# Nanobody design against a Stenotrophomonas HNH nuclease domain-containing protein

The target is an HNH nuclease domain-containing protein from Stenotrophomonas.

Target sequence: MHDGRRSRKTGCADFCHFDTRKKCEAAVLRHELTVLHLVPEELGGSNETQNKIFVPLWVAEQKRRIDLVTVLPMMRAGKLSRYEAIPVFRGSSFVPAEIAIHAQDPAGFSTTIDIW

Starting nanobody, numbered sequentially along the chain: QVQLVETGGGLVQPGGSLRLSCTASGFTFSDHYMRWVRQAPGKGLEWLSGISSSGDVKTYADSVKGRFTISRDNAKNTLYLQMNSLQPDDTAVYFCAAADSYYRGGRLYVNLDGYWGQGTQVTVSS

Folding the sequences together gives this model.
Amino acid sequence: MHDGRRSRKTGCADFCHFDTRKKCEAAVLRHELTVLHLVPEELGGSNETQNKIFVPLWVAEQKRRIDLVTVLPMMRAGKLSRYEAIPVFRGSSFVPAEIAIHAQDPAGFSTTIDIW
Amino acid sequence: QVQLVETGGGLVQPGGSLRLSCTASGFTFSDHYMRWVRQAPGKGLEWLSGISSSGDVKTYADSVKGRFTISRDNAKNTLYLQMNSLQPDDTAVYFCAAADSYYRGGRLYVNLDGYWGQGTQVTVSS
Repeated sequence: MHDGRRSRKTGCADFCHFDTRKKCEAAVLRHELTVLHLVPEELGGSNETQNKIFVPLWVAEQKRRIDLVTVLPMMRAGKLSRYEAIPVFRGSSFVPAEIAIHAQDPAGFSTTIDIW
Repeated sequence: QVQLVETGGGLVQPGGSLRLSCTASGFTFSDHYMRWVRQAPGKGLEWLSGISSSGDVKTYADSVKGRFTISRDNAKNTLYLQMNSLQPDDTAVYFCAAADSYYRGGRLYVNLDGYWGQGTQVTVSS
């Protein structure tokens, strides 16, 4: 859930302009975007580029809360052993439109972060 | 042939300390997230601590935070668990585990239960 920033449900107005890595990196310097590990290192994710995505700051805050406050304790309790996070991109943007999170085995957990 | 071998278990009095080691072979140890997990008699598995492949990111269960310290030496292919202030309810078989991860179709998959050691017994006498 985002923190009261305007949510747009149509078109590419919010993030469609981030269609190169260079634009995203510039946006990180301006604090419009941040780099987020798709699989957090606390859950076994790597520090390699393919595990990093560009997202708005509120997305990173929400994803880390899901991963560390909800998923990790379930993994510590032995309820989950497998994890994946699936970004869904729109057009040529490097900012995903949503992130689907799935963890399982033997229990199940699924949620989606809607970004744009 | 993947092997994870835990050593350093034994009998210790309450308040004592032990250092567990887990020596890895048959895979590139420095590429893997590692965990310590224990199983007390008649109980399920409890994830105690995890450490990233570089050693820079560490996590602890609340039950052991402040008493146990995870570390790794990638040059020696060895994972460690320093256990201090041991109490009788720390009595368990202690396992090391290596996560398995891979990329498929642009997605990263992580399985925390990739490889397991056979465990080492820790007994804290009451």

All structures and binding effects here are predictions, not measurements, and may be mistaken.

## Round 1: Y103E and R107P

The model suggests that Y103E with R107P, both in CDR3, leaves affinity far lower than before. In the starting design, Y103 hydrogen-bonds to target S46 and rests against Q50, while binder R107 lies on target I86. The variant cannot be placed reliably. Proline may distort the loop, but neither substitution is tested alone. Both are dropped.

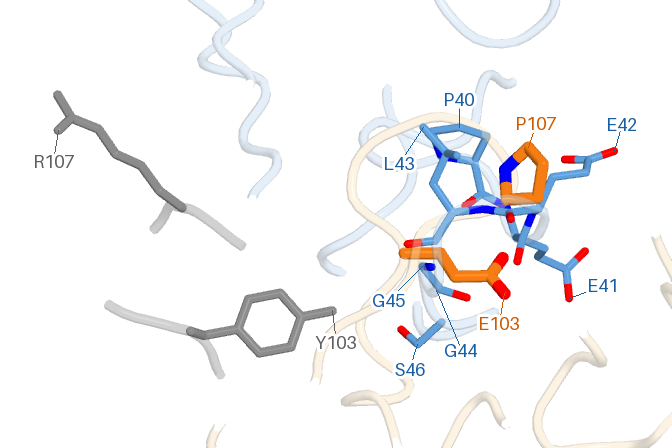
Y103E and R107P, laid onto the earlier design's pose beside target P40 to S46, with old side chains gray, new ones orange and target residues blue. Throughout, dashed lines are the polar contacts of just the one model drawn; the text follows the consensus of the predictions, so the two can differ.

## Round 2: V110P

Predicted binding after V110P in CDR3 deteriorates sharply. V110 touches target G44 and shares a backbone hydrogen bond with target Y83. Proline has no amide hydrogen and restricts the backbone, so it plausibly disrupts this pairing with a target strand, though no dependable pose confirms that. Valine stays.

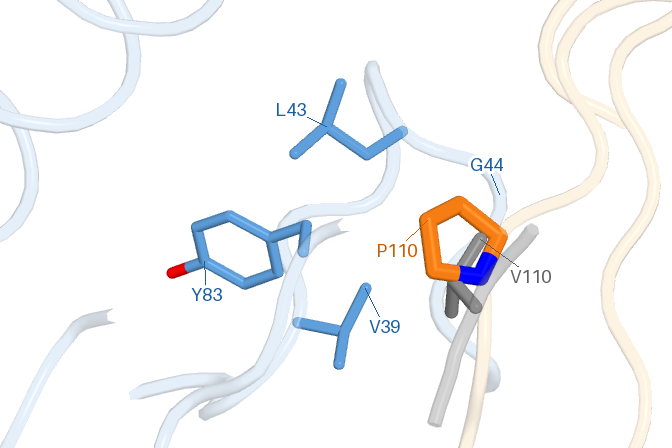
V110P beside target V39, L43, G44 and Y83.

## Round 3: V57T and R104E

For the V57T and R104E variant, binding is expected to deteriorate. In CDR2, T57 keeps valine's packing against target E41 and E42 and adds a hydrogen bond to E41. CDR3 position 104 has no lasting contact either way. These contacts do not explain the loss, and the pair is set aside.

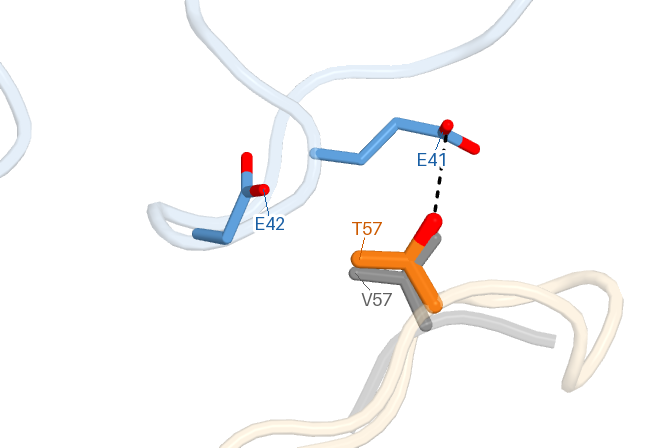
V57T beside target E41 and E42.

## Round 4: Y33K

The model suggests that Y33K in CDR1 leaves affinity far lower. Y33 lies against target E42 and G44 and hydrogen-bonds to the E42 backbone. Lysine might seem suited to a nearby glutamate, yet the variant has no reliable placement. The ring and hydroxyl may serve this surface better than a charge, and Y33 remains.

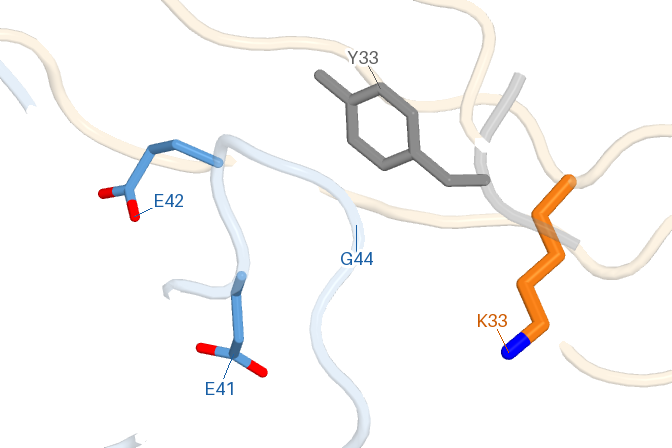
Y33K beside target E41, E42 and G44.

## Round 5: Y103N

Computed binding after Y103N remains comparable. Asparagine loses the hydrogen bond to target S46 and only grazes Q50. Elsewhere, binder R107 gains a salt bridge to target E84, and binder V110 loses touch with target G44. Either the tyrosine contributes little or these changes cancel. The starting sequence is still the best design so far.

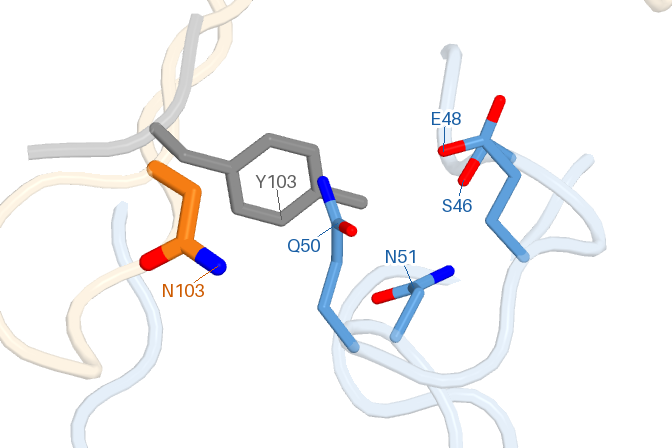
Y103N beside target S46, E48, Q50 and N51.

## Round 6: L108R and D113F

For the L108R and D113F variant, binding is predicted to deteriorate greatly. In the starting CDR3, L108 nestles against target V39, G45 and N51, while D113 only brushes target S81. A charge may be poorly tolerated beside target V39, but the pose is uncertain and D113F could also be responsible. Neither is kept.

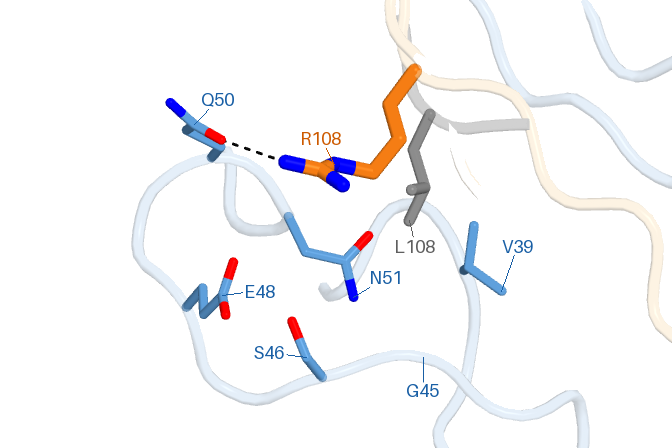
L108R beside target V39, G45, S46 and N51.

## Round 7: L112Y

The model suggests that L112Y in CDR3 leaves affinity far lower. Tyrosine preserves leucine's contact with target M75 and backbone bond to S81, and adds packing against target L43 and S81. However, framework W47 loses target L72 and M75, and binder T59 loses target E42. The larger ring appears to push its neighbours off the surface, so L112 stays.

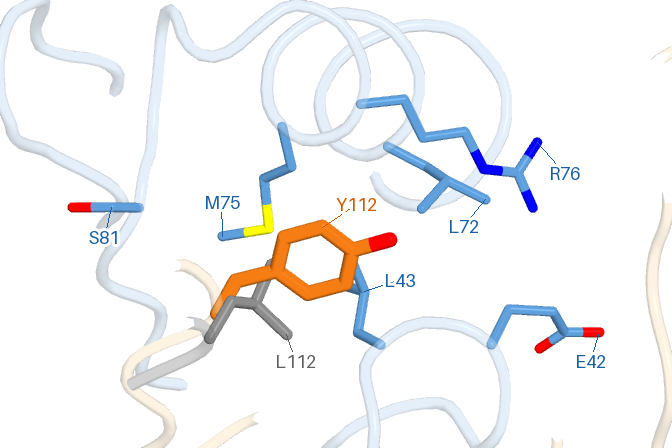
L112Y beside target L43, L72, M75 and S81.

## Round 8: Y109R

Predicted binding after Y109R in CDR3 improves. Tyrosine simply rests against target E84, whereas arginine also forms a salt bridge with it. Binder R107 gains a bridge to the same glutamate and binder V110 reaches target V39, although binder Y103 loses its bond to target S46. Charge complementarity is the likely benefit, and this becomes the best design so far.

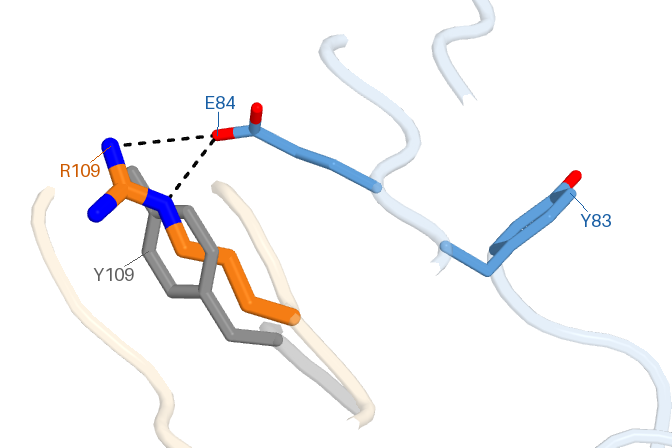
Y109R beside target Y83 and E84.

## Round 9: T59Y and L108Y

For the T59Y and L108Y variant, binding is expected to improve. Y108 keeps leucine's contacts with target V39 and N51, and adds a hydrogen bond to target S46 and a backbone bond to target A85. In CDR2, Y59 lies against target R76, replacing threonine's hydrogen bond there and its contact with target E42. Binder Y33 also loses its hold on E42.

Extended backbone pairing may outweigh these losses, but the two substitutions cannot be credited separately. Both are carried forward.

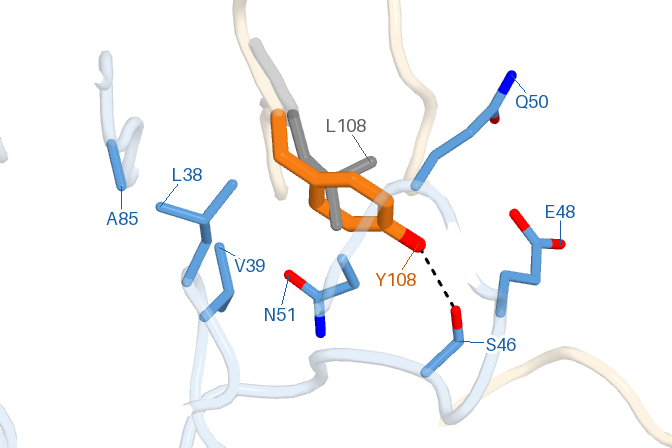
L108Y beside target V39, S46, N51 and A85.

## Round 10: R107E

The model suggests that R107E leaves affinity far lower than in the best design so far. Packing against target I86 survives, but the salt bridge to target E84 gives way to two neighbouring negative charges. Repulsion is the likely cause, consistent with round 8, and R107 is retained.

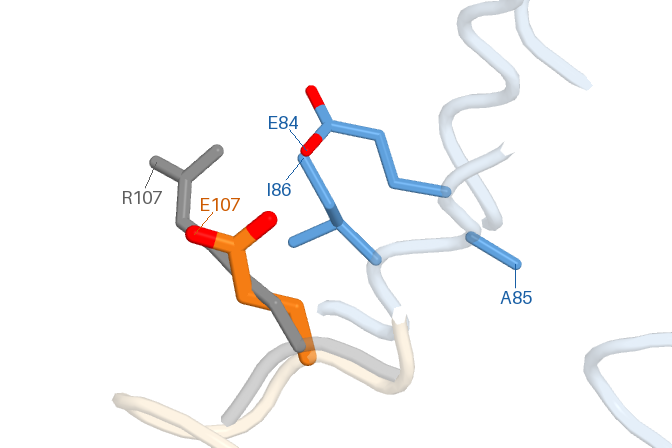
R107E beside target E84, A85 and I86.

## Round 11: Y59D and L112S

Modelled binding after Y59D and L112S deteriorates sharply. D59 stays against target R76 and gains a salt bridge to it. S112 keeps the backbone pairing with target S81 and adds a hydrogen bond there, but both it and binder W47 lose target M75. The new polar contacts apparently cannot replace hydrophobic packing, though either substitution could carry the cost. Both are dropped.

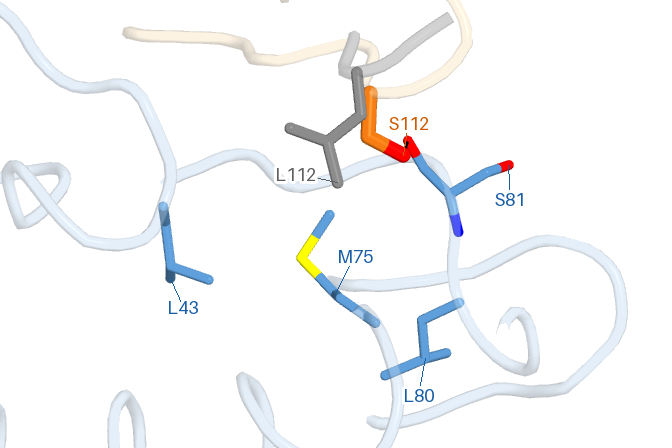
L112S beside target L43, M75, L80 and S81.

## Round 12: Y103F

For the Y103F variant, predicted binding persists essentially unchanged. Both rings rest against target Q50. The hydrogen bond to target S46 is absent from round 8 onward, which may be why removing the hydroxyl costs little. The best design so far keeps Y103.

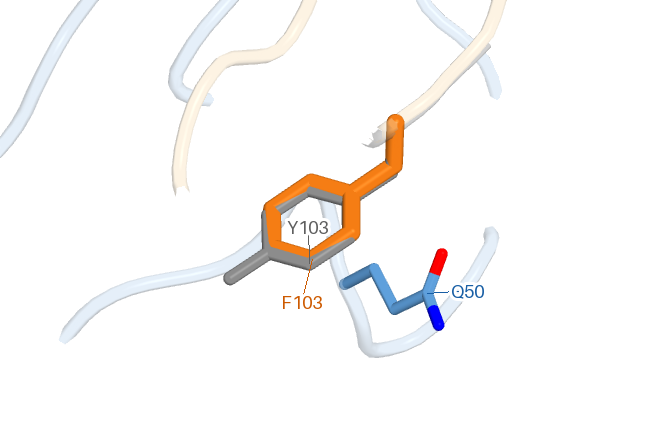
Y103F beside target Q50.

## Round 13: D31R and Y108T

The model suggests that D31R with Y108T leaves affinity lower. In CDR1, R31 turns a like-charge encounter with target E48 into a salt bridge. T108 keeps target V39 and the backbone bond to A85 but loses target N51 and S46. The shorter side chain may cost more than the bridge returns, and neither substitution is kept.

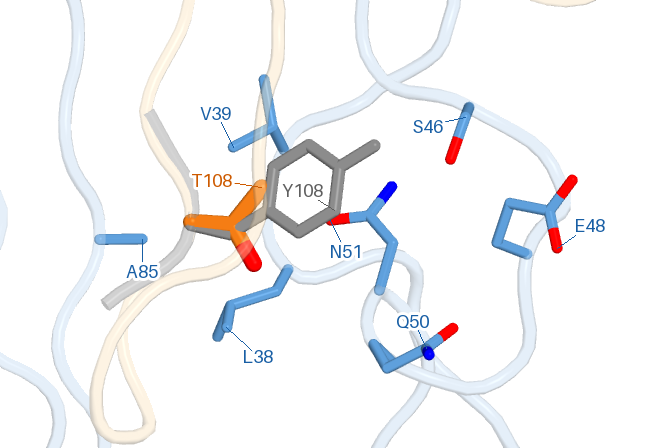
Y108T beside target V39, S46, N51 and A85.

## Round 14: N111R

Computed binding after N111R in CDR3 deteriorates. Both side chains lie against target R82, but arginine brings a like charge close to it and presumably repels it. The charge that suits binder positions 107 and 109 seems misplaced here, so N111 stays.

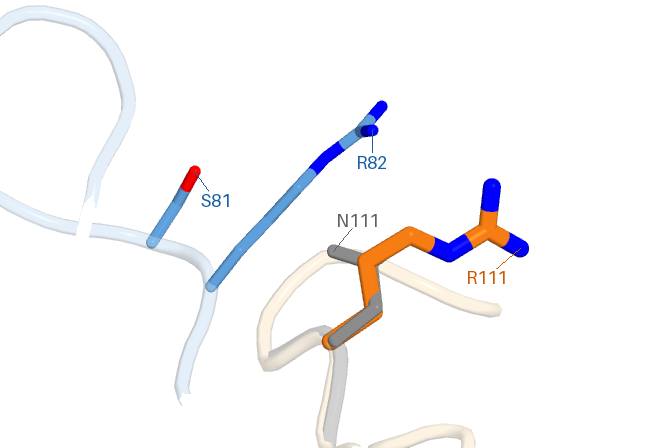
N111R beside target S81 and R82.

## Round 15: S53Q and R104E

For the S53Q and R104E variant, binding is predicted to improve. In CDR2, S53 has no stable contact, whereas the longer glutamine hydrogen-bonds to the backbone of target G44. Binder L112 also gains packing against target S81. Binder position 104 again makes no lasting contact, so glutamine's reach is the more visible explanation, although it is not isolated. Both substitutions enter the best design so far.

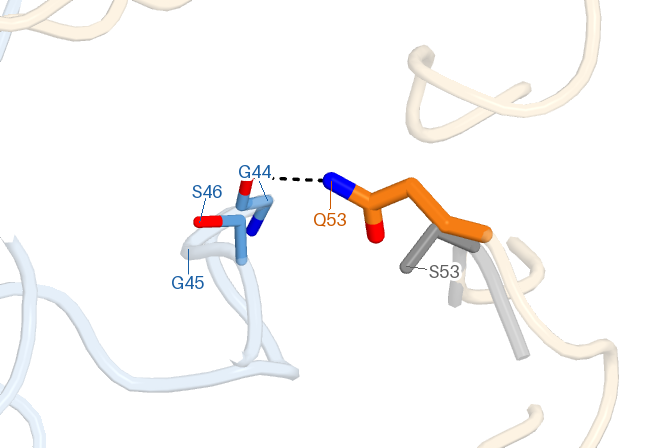
S53Q beside target G44, G45 and S46.

## Round 16: Q53L and Y108S

The model suggests that Q53L with Y108S leaves affinity lower. L53 touches target G44 without the hydrogen bond. S108 keeps the backbone bond to target A85, touches L38 and hydrogen-bonds to N51, but loses target V39 and S46.

Binder Y33 regains target E42 and reaches L43, while binder W47 and V57 lose target M75 and E41, respectively. The losses seem to outweigh the gains, with no way to apportion them between the substitutions. Both are dropped.

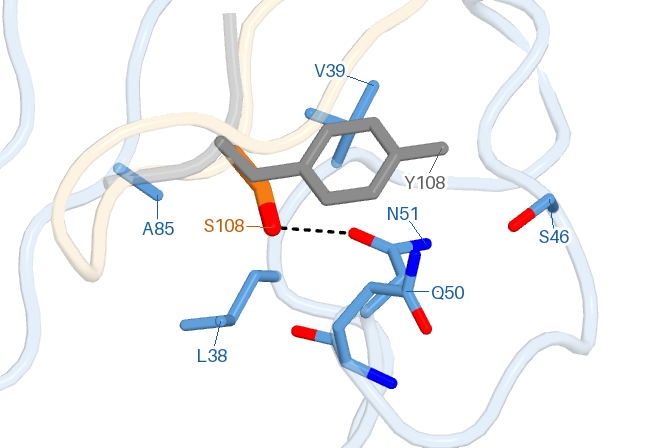
Y108S beside target L38, V39, S46, N51 and A85.

## Y109R, T59Y, L108Y, S53Q and R104E together

The overall best design comes from round 15. It is predicted to bind far better than the starting nanobody, and its interface is modelled with confidence.

Final sequence: QVQLVETGGGLVQPGGSLRLSCTASGFTFSDHYMRWVRQAPGKGLEWLSGISQSGDVKYYADSVKGRFTISRDNAKNTLYLQMNSLQPDDTAVYFCAAADSYYEGGRYRVNLDGYWGQGTQVTVSS

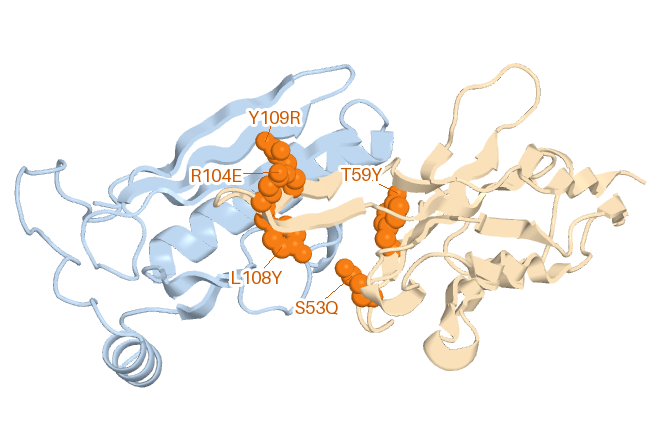
The whole final complex, with the target pale blue, the binder pale orange and side chains that differ from the start as orange spheres.

## What this target wants from a binder

The predictions favor a CDR3 that pairs its backbone with the target's strand, joining binder positions 108, 110 and 112 to target A85, Y83 and S81. Along this stretch they favor arginines at 107 and 109 facing target E84, and neutral asparagine at 111 beside target R82. Tyrosine appears to suit 108, spanning target V39, S46 and N51. Valine at 110 and leucine at 112 supply hydrophobic packing, the latter sharing target M75 with framework W47.

Around this core, the favored binder has Y33 and a hydrogen-bonding Q53 at target G44, V57 at target E41 and E42, and Y59 at target R76. The preferences at 53, 57, 59 and 108 rest on paired substitutions and are less certain. Binder position 103 tolerates asparagine or phenylalanine.

The predictions argue against proline in the pairing stretch, lysine at 33, like charges beside target E84 or R82, and a bulkier ring or, less certainly, a small polar residue at 112. They do not reward extra polar contacts that come at the expense of packing around target M75 or V39.